# Nanobody swaps against a spirochete superoxide dismutase

A cysteine at the end of a helix marks this site, with a glycine-isoleucine turn just beyond it and several glutamates nearby. The target is a protein listed as a superoxide dismutase from Spirochaetes bacterium GWF1_51_8, possibly one domain of it, and the binder is a 112-residue nanobody. All structures and binding effects here are computed, not measured.

Target sequence: MKILAISKLLPGVELERLQPFFKSEAEHAWRNYECGIFRELYMIGDRRGAVIILECSDTEEAKAIMGELPLVKEKLIDFDYIPLTPFIPFTSLFGK

Starting binder: EVQLVESGGGLVQAGGSLRLSCVASGISLEKSGNAWYRQPPGNERDWVATIPYDSKYYADSVKGRFTVSRDNAKNTLYLQMNSLEPEDTATYYCWDYKHKIWGQGTLVTVSS

The two are predicted to dock like this:
């Protein structure tokens, strides 16, 4: 299953507080990408934040993995999680 | 041929221990993330533990009792299960995130 994770700044956190952790955050993200847990990673184009597609079975798994990211450990960001399912409208193309 | 083969399941009394093994062939586990999942009888498959690289993550229900590890020389994933409870009864599956491959499963039965 896939889970969409959308980052958000925690209340009262100024963006400048994140800068000391950008490199370590990128290193952790790279490791998860290389090992196949992070399938796709994007910056949000019209506001601050990132989107990550996780190869996870449920939100408990996703929270455990994402909770080890430096920005999450420092209580600077959190994530919203949206479980994803296959695009079921395509099934109408393969039989009834 | 690419496969993951679990072993080490069986019947154990509550409070007991088991060690599960998952041997990979046709792929290397060294640069992949791996996980253990379990499917209790009549229920959905639940996440147990993940070892993506250097870190280890656990579901709350097994934290402190189960330990995931990997031996890259033997291309084998392990799950050490201690202080087993009847609620741990399930078929245990190993998973490879990079290659999207499941093992066949090994049954663990914990009697009270």
């Amino acid at each position: 299953m896939k889970i969409l994770a959308i980052s958000k700044l925690l209340p009262g956190v100024e963006l400048e507080r994140l800068q000391p952790f950008f490199k370590s955050e990128a290193e952790h993200a790279w490791r998860n990408y290389e090992c196949g847990i992070f399938r796709e990673l994007y910056m949000i184009g019209d506001r601050r934040g990132a989107v990550i597609i996780l190869e996870c079975s449920d939100t408990e798994e996703a929270k455990a993995i994402m909770g080890e990211l430096p920005l999450v450990k420092e209580k600077l960001i959190d994530f919203d999680y949206i479980p994803l399912t296959p695009f079921i409208p395509f099934t109408s193309l393969f039989g009834k | 041929e690419v496969q993951l083969v679990e072993s080490g399941g069986g019947l154990v009394q509550a409070g007991g221990s088991l060690r599960l093994s998952c041997v990979a062939s046709g792929i290397s586990l060294e640069k992949s993330g791996n996980a253990w999942y379990r499917q209790p009888p009549g229920n959905e498959r639940d996440w147990v533990a993940t070892i993506p690289y250097d870190s280890k993550y656990y579901a709350d229900s097994v934290k402190g009792r189960f330990t995931v590890s990997r031996d890259n020389a033997k291309n084998t994933l392990y799950l050490q299960m201690n202080s087993l409870e009847p609620e741990d009864t399930a078929t245990y599956y190993c998973w490879d995130y990079k290659h999207k491959i499941w093992g066949q499963g090994t049954l663990v039965t914990v009697s009270s």

Numbering is sequential along each chain and follows no antibody scheme. Each trial makes one swap in the working design, the best binder so far, and is judged against it.

## 1. K31→L

K31→L leaves predicted affinity about as it is. Binder position 31, in CDR1, only grazes the target's E34 and C35 as either lysine or leucine, so the lost charge seems to contribute little. K31 stays.

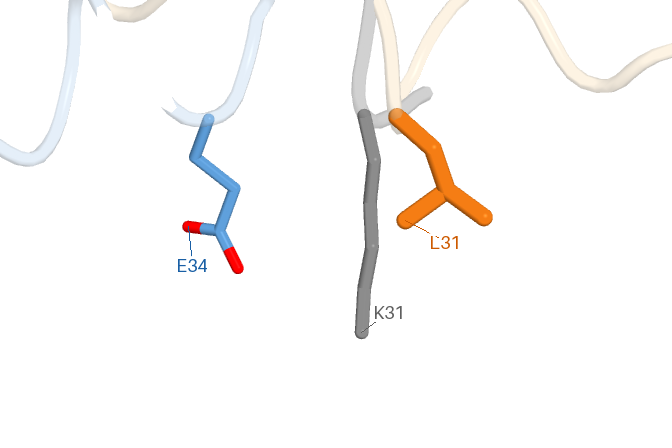
K31→L near the target's E34, with the old side chain gray, the new one orange and target residues blue. Only one of the repeated predictions is pictured each time, with dashes for its possible hydrogen bonds; the discussion ignores those that don't recur across predictions.

## 2. A59→L

The A59→L variant's predicted affinity sinks below that of the working design. In CDR2, alanine just brushes the target's E60. Leucine packs against it, but the neighboring binder residue D60 loses its backbone hydrogen bond to that glutamate. The added bulk probably costs more than it gains, and A59 stays.

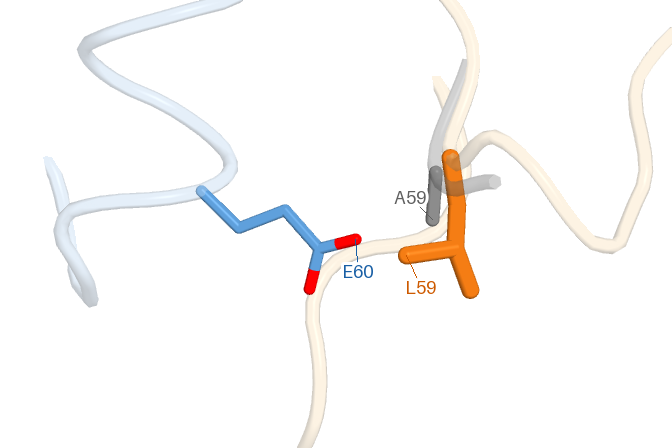
A59→L beside the target's E60.

## 3. Y97→I

Following Y97→I, computed affinity falls sharply, and the complex can no longer be modelled with confidence. This CDR3 tyrosine rests on the target's G36, I37 and E55, hydrogen-bonds to E61, and makes a backbone hydrogen bond to R39. Isoleucine is shorter, branched and without a polar tip, so it plausibly cannot span the same surface or satisfy E61. The swap is dropped.

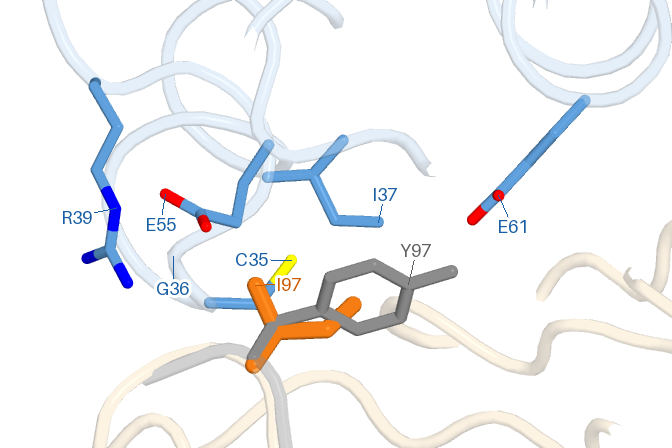
Y97→I laid onto the earlier pose, among the target's C35, G36, I37, R39, E55 and E61.

## 4. G33→D

The G33→D variant shows far poorer predicted binding and has no reliable placement on the target. The glycine, in CDR1, forms a backbone-to-backbone hydrogen bond with the target's C35. So close an approach probably leaves little room or water for a carboxylate. G33 stays.

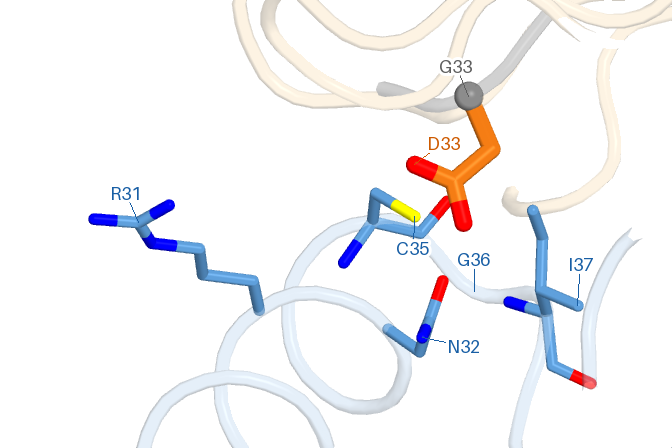
G33→D laid onto the earlier pose, near the target's R31, N32, C35, G36 and I37.

## 5. Y53→R

With Y53→R installed, the nanobody is expected to be a roughly equivalent binder. The CDR2 tyrosine lies against the target's R31, whereas arginine forms a salt bridge with E34 and leans on C35. One set of contacts apparently offsets the other, and Y53 is retained.

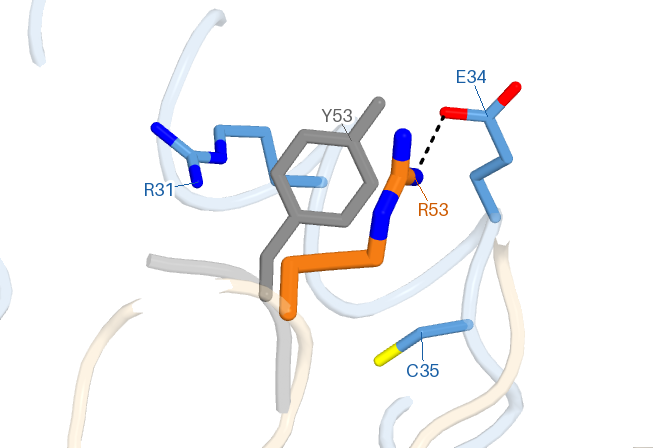
Y53→R with the target's R31, E34 and C35.

## 6. Y97→K

Y97→K improves predicted affinity. Lysine gives up tyrosine's contact with the target's G36 but keeps the packing on I37 and E55 and the backbone bond to R39. It also hydrogen-bonds to the E55 backbone and turns the E61 hydrogen bond into a salt bridge. Elsewhere, binder Y37 now packs on the target's E61, binder T50 hydrogen-bonds to it, and binder K98 meets the target's C35.

Taken with the isoleucine result, this suggests that position 97 needs reach and a hydrogen-bond donor, preferably a charged one. The variant becomes the working design.

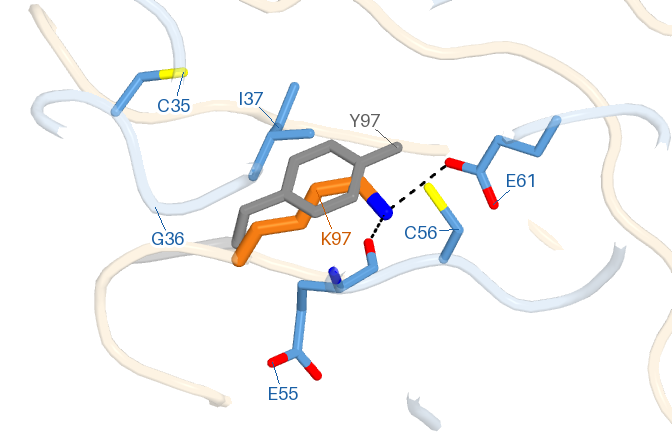
Y97→K among the target's C35, G36, I37, E55, C56 and E61.

## 7. K100→R

The K100→R variant's predicted affinity stays about level with the working design's. Both CDR3 side chains pack on the target's R39 and sit near the like charges of K2 and R39. Arginine adds a salt bridge to E55, but with no evident benefit, so K100 stays.

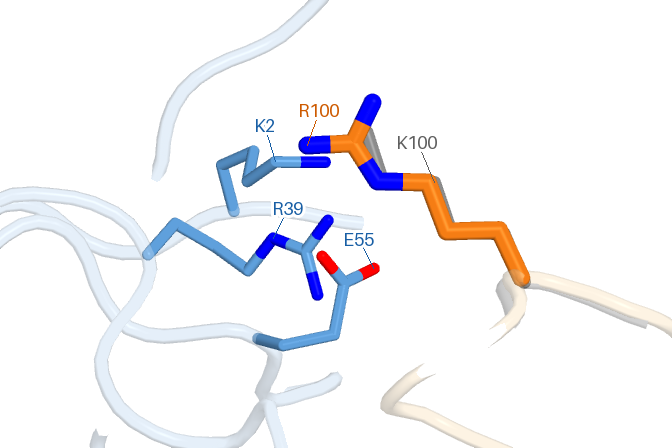
K100→R near the target's K2, R39 and E55.

## 8. A59→D

Following A59→D, modelled affinity decreases. Aspartate brings a negative charge up to the target's E60, and binder D60 again loses its backbone bond to that residue. New packing by binder W95 on the target's E55 and C56, and by binder K100 on E55, does not compensate, nor does relief of the D60 charge clash. The lost bond is common to the leucine and aspartate variants, making it a likely cause. A59 stays.

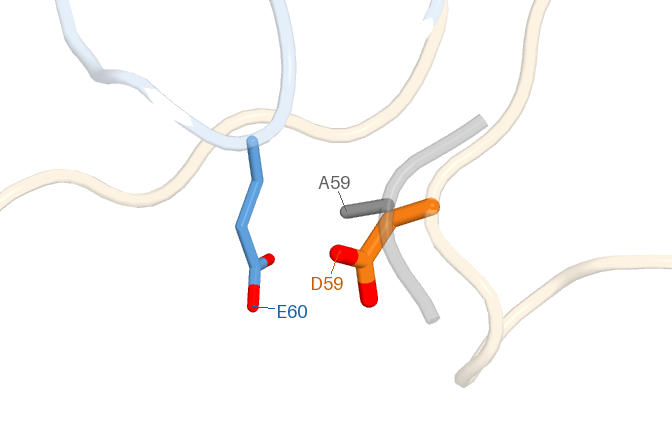
A59→D beside the target's E60.

## 9. T50→D

The T50→D variant shows much poorer computed binding, with no trustworthy model of the complex. The CDR2 threonine hydrogen-bonds to the target's E61. Aspartate would replace that hydroxyl with a negative charge facing the glutamate, probably also disturbing its salt bridge with binder K97. T50 stays.

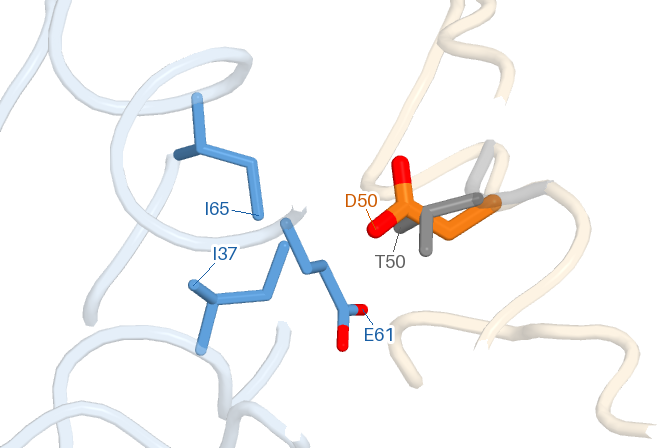
T50→D laid onto the earlier pose, near the target's I37, E61 and I65.

## 10. K31→M

With K31→M installed, the nanobody is predicted to bind about equally well. Methionine, like lysine and leucine, only skims the target's E34 and C35, which suggests a peripheral position. The working design is unchanged.

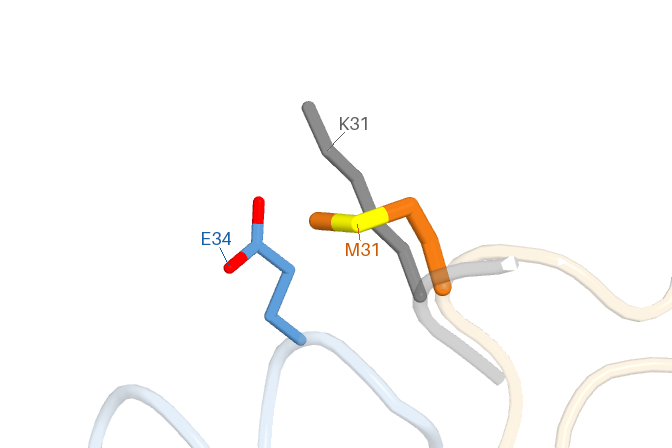
K31→M near the target's E34.

## 11. Y53→L

Y53→L leaves computed affinity essentially where it is. In the current working design, the tyrosine packs on the target's R31 and C35 and hydrogen-bonds to E34. Leucine keeps only the C35 contact, so the others appear dispensable. Y53 stays.

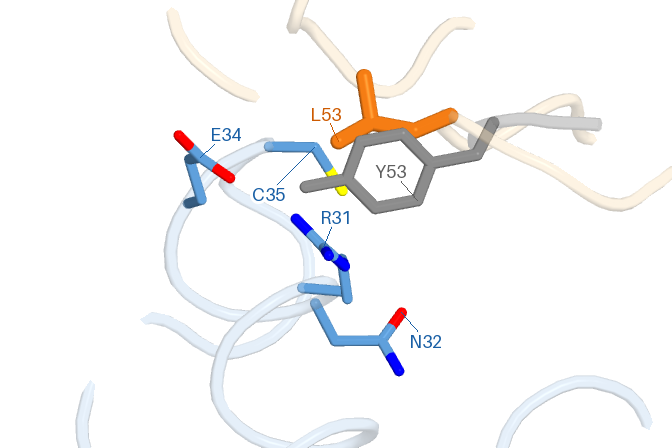
Y53→L with the target's R31, N32, E34 and C35.

## 12. Y57→N

The Y57→N variant's affinity is predicted to stay close to the working design's. The CDR2 tyrosine lies along a target helix, covering A64, I65 and E68. Asparagine keeps the A64 contact and hydrogen-bonds to E68, a polar interaction that may make up for the lost packing. Y57 is retained.

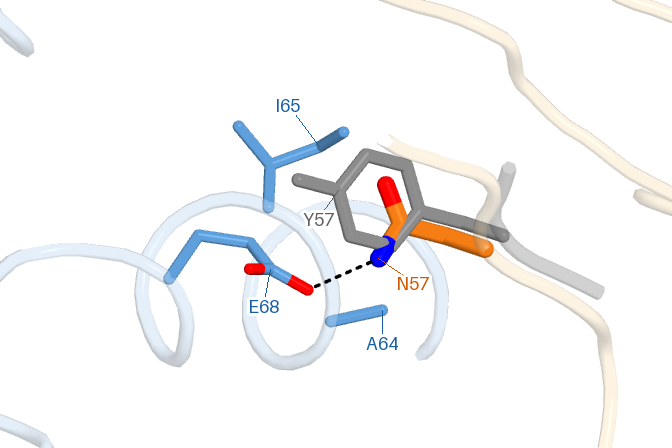
Y57→N against the target's A64, I65 and E68.

## 13. A59→S

Following A59→S, expected affinity is roughly maintained. Serine meets the target's E60 as lightly as alanine does, and the backbone bond from binder D60 survives. This fits a position that prefers a small, uncharged side chain. A59 stays.

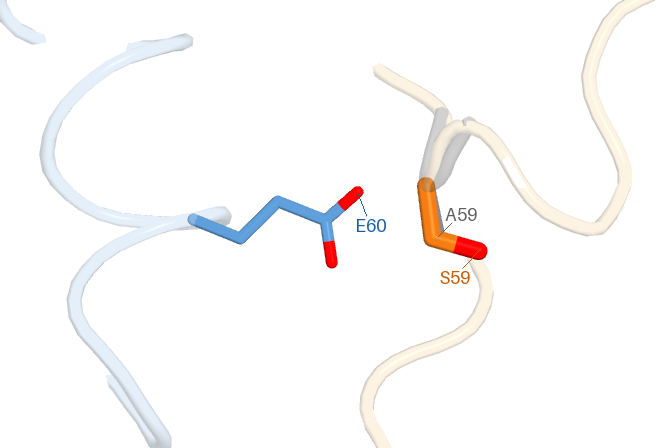
A59→S beside the target's E60.

## 14. W95→E

The W95→E variant shows better predicted binding. The CDR3 tryptophan has only slight contact with the target's E55 in the working design, and glutamate places a like charge near both E55 and E61, so the local contacts do not explain the gain.

The new contacts are in the framework: binder Y37 hydrogen-bonds to the backbone of the target's S57, and binder Y37 and W47 both pack on the target's D58. Removing the bulky ring may let this face settle closer. The swap is carried forward.

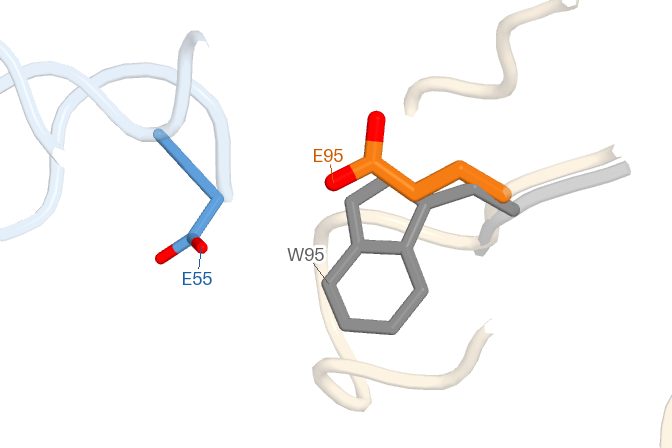
W95→E near the target's E55.

## 15. G33→A

With G33→A installed, the nanobody is modelled as a comparable binder. Alanine preserves the backbone bond to the target's C35 and adds packing on C35 and I37. Meanwhile, binder T50 stops packing on the target's E61, and binder K97 on its I37. A methyl group seems to fit where aspartate does not, though without net gain. G33 stays.

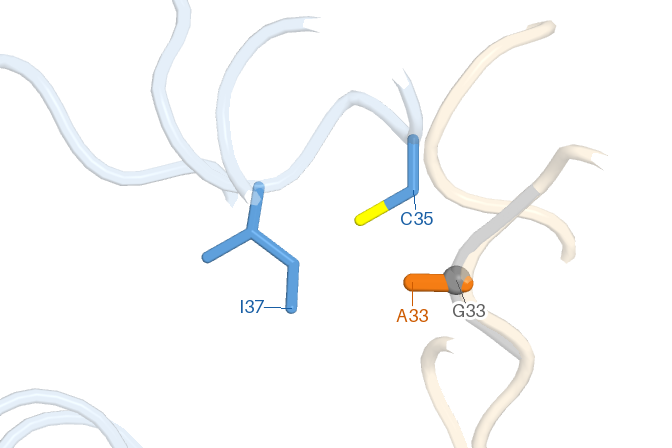
G33→A against the target's C35 and I37.

## 16. P52→A

P52→A improves predicted affinity. The CDR2 proline packs on the target's I37, while alanine only brushes I37 and C35. Binder T50 also loses its packing on the target's E61, but binder Y37 gains a hydrogen bond to the backbone of the target's D58. A smaller, less constrained residue may let the framework seat better, although the contacts leave the reason uncertain. The swap is kept.

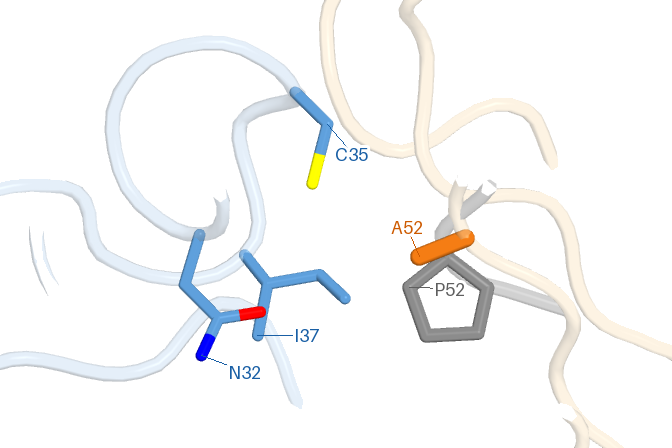
P52→A near the target's N32, C35 and I37.

## What this target wants

The best design carries P52→A + W95→E + Y97→K. It is predicted to bind far better than the starting nanobody, and its interface is modelled with confidence.

Final binder: EVQLVESGGGLVQAGGSLRLSCVASGISLEKSGNAWYRQPPGNERDWVATIAYDSKYYADSVKGRFTVSRDNAKNTLYLQMNSLEPEDTATYYCEDKKHKIWGQGTLVTVSS

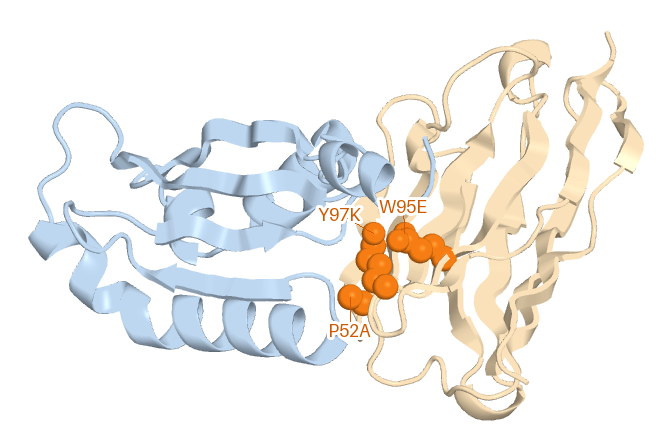
The final complex, with the target pale blue, the binder pale orange and the side chains that differ from the start as orange spheres.

The predictions favor a binder organized around the target's E61, with a salt bridge from binder K97 and hydrogen bonds from binder T50 and Y37. Position 97 does best with a long, positively charged side chain, and position 50 is well served by a neutral hydroxyl.

They also favor preserving backbone hydrogen bonds: binder 33 to target C35, binder 97 and 98 to target R39, and binder 60 to target E60. That means glycine or alanine at binder position 33, and alanine or serine at 59.

Framework residues Y37 and W47 together cover the target's S57, D58, E60, E61 and A64, though neither is varied here. Their contacts grow with the smaller residues favored at binder positions 52 and 95, alanine and glutamate. Binder positions 31, 53, 57 and 100 tolerate every swap tried but gain nothing clear.

The predictions argue against aspartate at binder positions 33, 50 and 59, leucine at 59, and a short, branched hydrophobe at 97. Negative charge is not ruled out everywhere, as binder E95 shows, but it is best kept away from positions that make or adjoin these key hydrogen bonds.